Mutating a nanobody against an Alteromonadaceae peroxiredoxin family protein

The target, a peroxiredoxin family protein from Alteromonadaceae: MFNFKHAIVTTLMIFITACSSSGINKEQLLSASYSDVEAVNLKVGQQAPNFSLNNSANEKVSLTQILDKKHAMLVFYRGEWCPYCISNLESFESVLPELAKHNVQLVGISPDAVSTNKNTQRSFGQDYLFLSDSDLTVSQLFGIKRDEKIPHPAVFLIKQDGSIAWYHASKNIKVRPSGEQMLEVIKAKL

The starting nanobody, numbered sequentially along its chain: DVQLVESGGGLVQAGGSLGLSCAASGTIFGITYVGWYRQAPGKQREMVATSNIRLYAIYADSAKGRFTISRDNAKNTVYLQMNSLKPEDTAVYYCNYIVFNEGDPPEEYWGQGTQVTVSS

All structures and binding effects described here come from computation, not from measurement.

What does F100L do in the binder's CDR3?

Prediction: It makes a far poorer predicted binder and is dropped. F100 rests against target W81, P83 and Y84, whereas the leucine variant cannot be placed reliably. This patch of rings probably needs a broad aromatic partner.

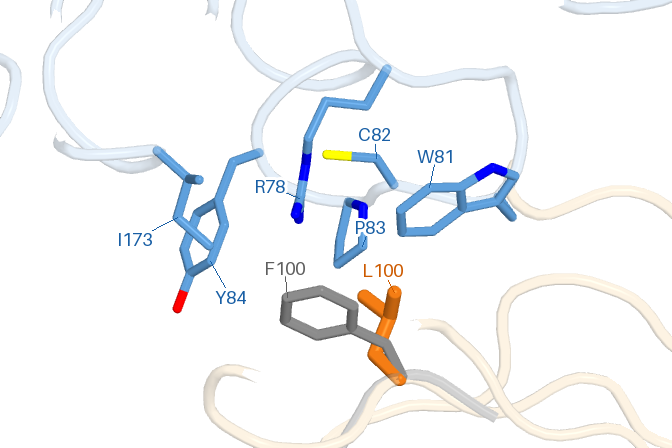
F100L laid onto the parent pose near target W81, P83 and Y84, with the old side chain gray, the new one orange and target residues blue. The close-ups each come from a single predicted structure, whose polar contacts are dashed; some don't hold up in repeat predictions, and the text doesn't count them.

How does N52M in CDR2 fare?

Prediction: The variant underperforms badly in silico and is discarded. Binder N52 hydrogen-bonds to target E80, and with methionine no dependable pose emerges. The longer side chain cannot donate that bond, which may explain the loss.

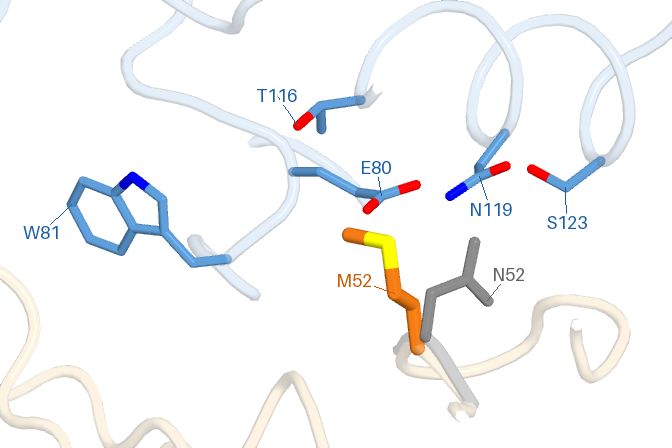
N52M laid onto the parent pose near target E80, W81 and N119.

What follows from I58D, also in CDR2?

Prediction: This is a better predicted binder and becomes the parent sequence. Aspartate keeps isoleucine's contact with target N119 and adds a salt bridge to target K118, suggesting that a charge suits this polar spot. The backbone of binder E102 also gains a hydrogen bond to target R78.

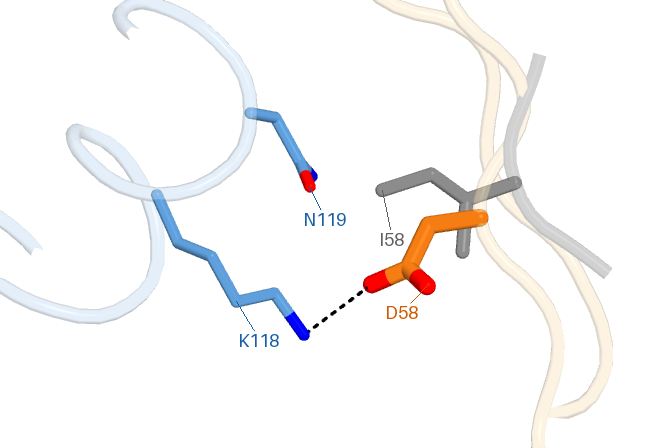
I58D beside target K118 and N119.

What if the binder takes Y56L/F100H?

Prediction: The pair underperforms in silico and is not kept. Leucine still touches target N119 and R122 and reaches S123, but lacks tyrosine's hydrogen bond to R122. Histidine holds target W81 and P83 while losing C82 and Y84. Binder D58 gains a salt bridge to target R122, and binder E102 loses its bond to R78. Either mutation could be responsible.

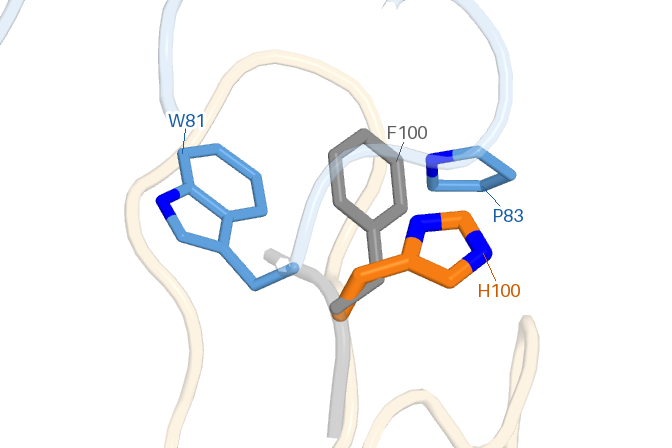
F100H near target W81 and P83, with the old binder laid onto the new pose.

Does G103D in CDR3 make a difference?

Prediction: It performs about the same in silico, so the parent sequence stays. The pose shifts, but either residue hydrogen-bonds to target R146 through its backbone, an interaction that needs no particular side chain.

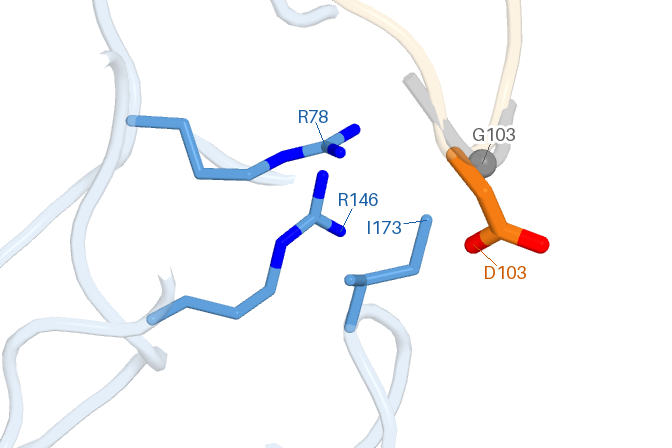
G103D with target R78, R146 and I173.

And P106A, further along that loop?

Prediction: Predicted binding is essentially unchanged, and proline is retained. Alanine leans on target W81 as proline does, so a small nonpolar side chain seems sufficient.

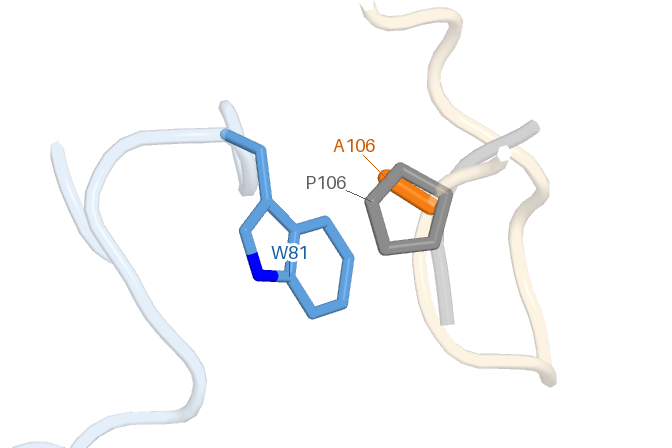
P106A next to target W81.

How does the binder respond to D58P?

Prediction: It becomes a poorer predicted binder, so aspartate remains. Proline only grazes target N119 and cannot form the salt bridge to K118, consistent with that charge pair being useful.

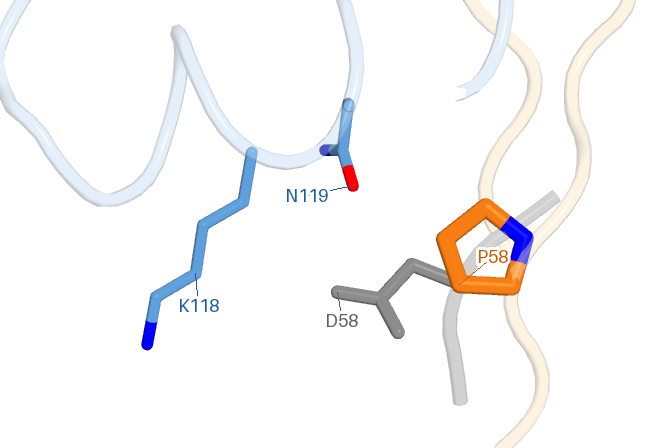
D58P beside target K118 and N119.

What happens with R54H in CDR2?

Prediction: This step yields a far poorer predicted binder and is rejected. Binder R54 lies against target I86 and F124, forms salt bridges with E90 and E93, and hydrogen-bonds to the S123 backbone. The variant has no trustworthy pose. Histidine, shorter and mostly neutral, probably lacks the reach and charge this acidic site calls for.

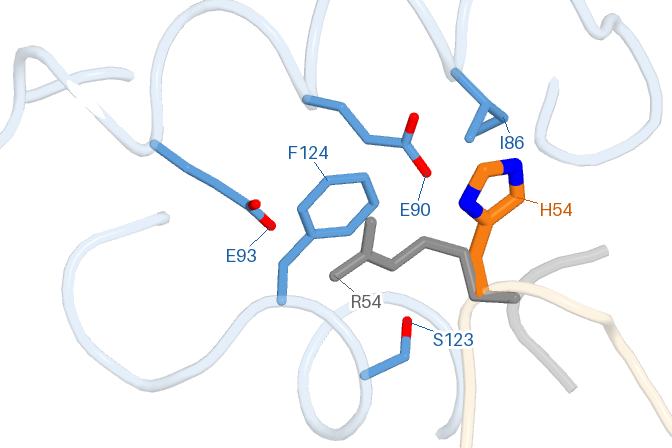
R54H laid onto the parent pose among target I86, E90, E93, S123 and F124.

What is the effect of Y33R in CDR1?

Prediction: It outperforms the parent sequence in silico and is carried forward with I58D. Tyrosine has no consistent target contact, while arginine forms a salt bridge with target E80. That pairing appears to outweigh the loss of hydrogen bonds from binder T32 to the target W81 backbone and from the binder E102 backbone to target R78.

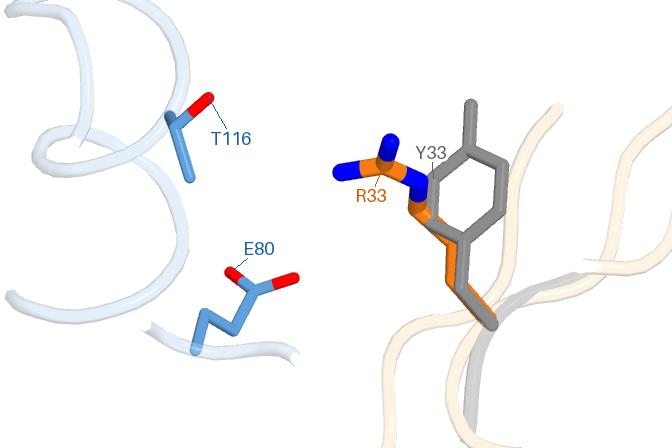
Y33R near target E80 and T116, with the old binder laid onto the new pose.

What about F29S/G103D, spanning CDR1 and CDR3?

Prediction: Together they give a poorer predicted binder, and neither is kept. Binder position 29 has no stable target contact before or after, and 103 keeps its backbone bond to target R146. Hydrogen bonds appear at binder T32, Y56 and E102, while target N119 loses its packing with binder Y56 and its hydrogen bond with D58. These mixed changes offer no clear cause.

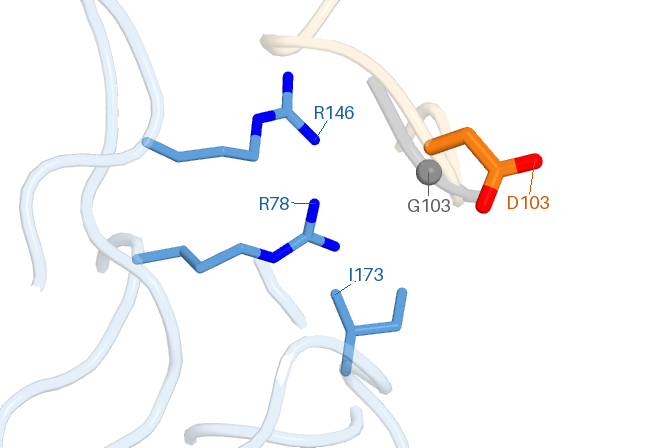
G103D with target R78, R146 and I173.

What does F29S do alone?

Prediction: It also underperforms in silico and is set aside, so it may account for the preceding result. Neither residue steadily touches the target. The pose shifts, and binder D58 again loses its hydrogen bond to target N119, though other contacts form. F29 might support the shape of CDR1, but the contacts do not establish this.

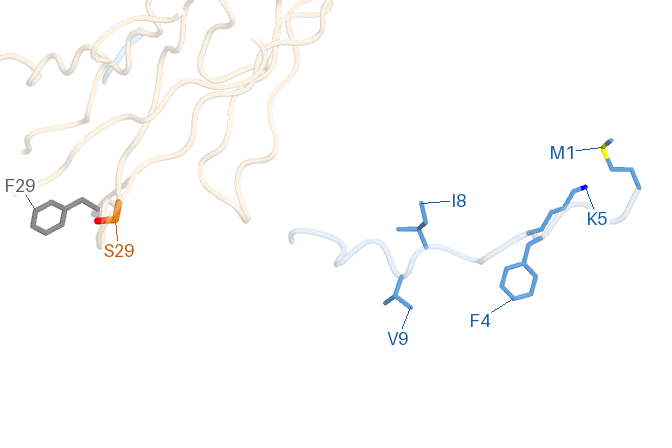
F29S shown with target M1, F4, K5, I8 and V9.

How does I28Y/T32F in CDR1 compare?

Prediction: The result is a much poorer predicted binder, which is dropped. In the parent sequence, I28 makes no lasting target contact and T32 sits against target W81 and P83. The variant cannot be positioned with confidence. Crowding at 32 is plausible, although I28Y cannot be excluded.

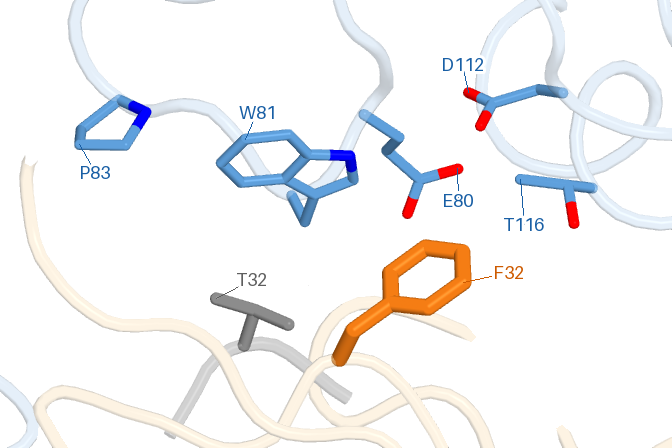
T32F near target E80, W81 and P83.

What comes of L55G/D104G, in CDR2 and CDR3?

Prediction: The pair outperforms in silico and joins Y33R/I58D in the parent sequence. Binder position 55 has no regular target contact either way, and 104 only brushes target R78, W81 and R146, plus I150 as glycine. Elsewhere, binder D58 regains its salt bridge to target K118 and binder E102 its backbone bond to R78, while binder Y56 loses contact with target S123. Glycine may let the loops settle more favorably, but neither mutation can be credited separately.

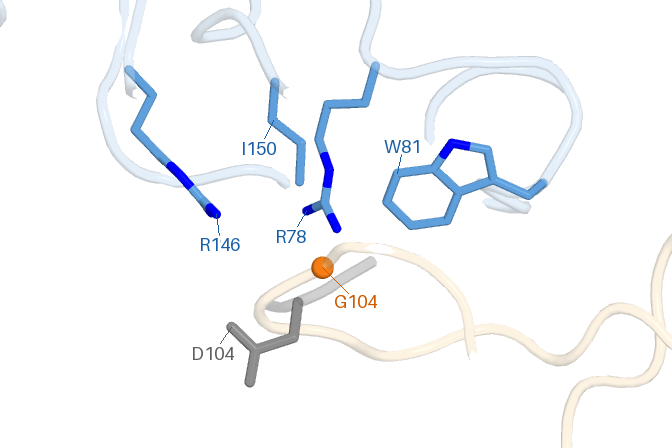
D104G with target R78, W81, R146 and I150.

Where does T32Y/D58S leave the binder?

Prediction: It underperforms by a wide margin in silico, and the parent sequence stands. Tyrosine touches target P83 as well as W81, but serine gives up the K118 salt bridge and N119 hydrogen bond, merely skimming target N119 and R122. Losing aspartate probably hurts, as with D58P, though bulk at 32 may contribute.

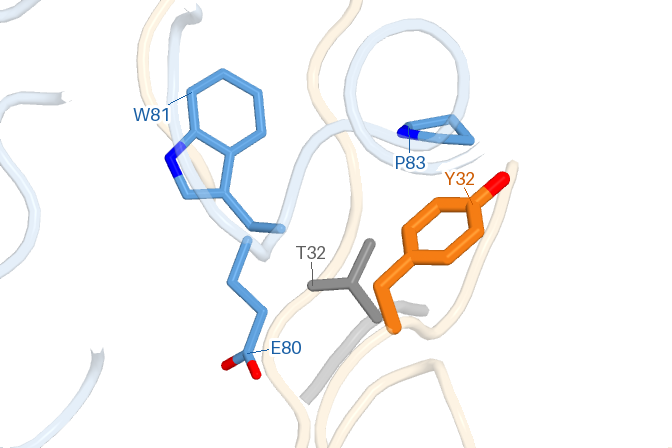
T32Y near target E80, W81 and P83.

How does G103D behave in the current parent sequence?

Prediction: It is again about level in silico and is not adopted. The backbone bond to target R146 persists. New contacts from binder F100 to target I173 and from the binder G104 backbone to target R78 bring no evident benefit.

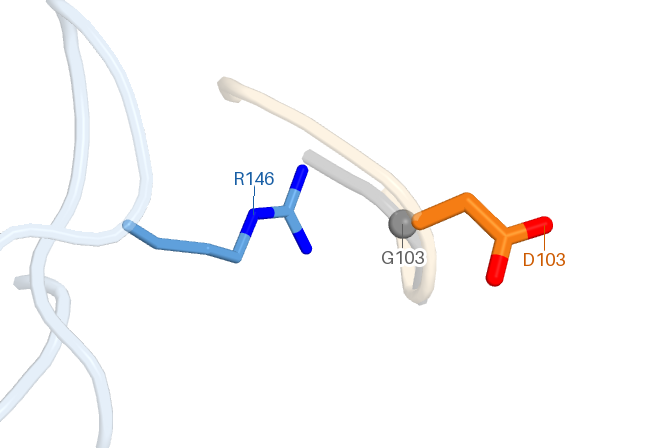
G103D beside target R146.

What does Y56V/N101E change in the binder?

Prediction: The variant is a comparable predicted binder and is not carried forward. Valine touches target R122 and S123, giving up tyrosine's N119 contact and hydrogen bond to R122. Binder position 101 stays at the fringe of target R78 and W81. New hydrogen bonds, from binder N52 to target S123 and from the binder A57 backbone to target R122, may compensate.

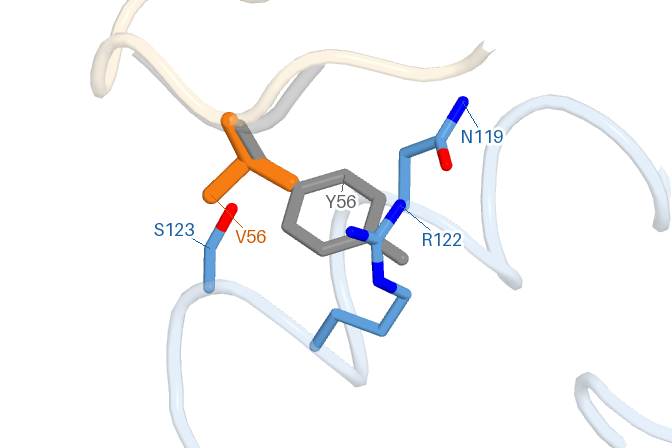
Y56V with target N119, R122 and S123.

The best design overall carries Y33R/L55G/I58D/D104G and is a far better predicted binder than the start, with a confidently modelled interface.

Its sequence: DVQLVESGGGLVQAGGSLGLSCAASGTIFGITRVGWYRQAPGKQREMVATSNIRGYADYADSAKGRFTISRDNAKNTVYLQMNSLKPEDTAVYYCNYIVFNEGGPPEEYWGQGTQVTVSS

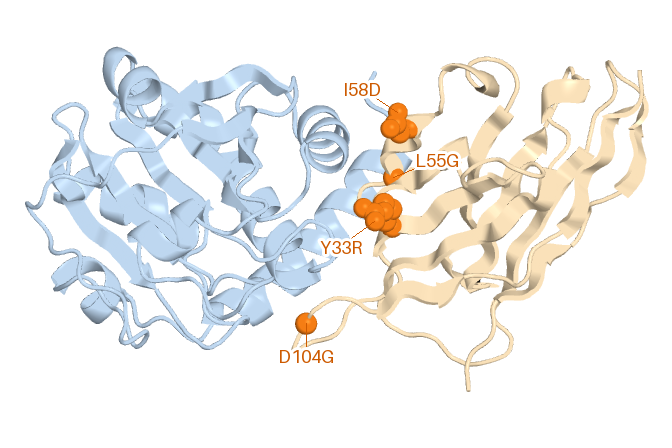
The whole final complex, with the target pale blue, the binder pale orange and side chains that differ from the start as orange spheres.

What does this target want from a binder?

The predictions favor matched charges and hydrogen bonds in CDR2: a long, positive R54 for target E90 and E93, an acidic D58 for target K118 and N119, and the amide of N52 for target E80. Arginine at binder position 33 is also favored, although the E80 salt bridge seen on its introduction is not among the final design's main contacts.

They also favor nonpolar cover nearby. The aromatic binder F100 spans target W81, C82, P83 and Y84, binder I53 meets P83 and I86, and the compact binder residues T32 and P106 lie against W81. Binder E102 adds a salt bridge to target K174. Glycines at binder positions 55 and 104 help as a pair, while G103D, P106A and Y56V/N101E are tolerated without gain.

The predictions argue against leucine at binder position 100, methionine at 52, histidine at 54 and removing the charge at 58. Large aromatics at 32 are suspect, though they appear only alongside other mutations. Serine at 29 is also best avoided, even though the phenylalanine it replaces has no steady contact with the target.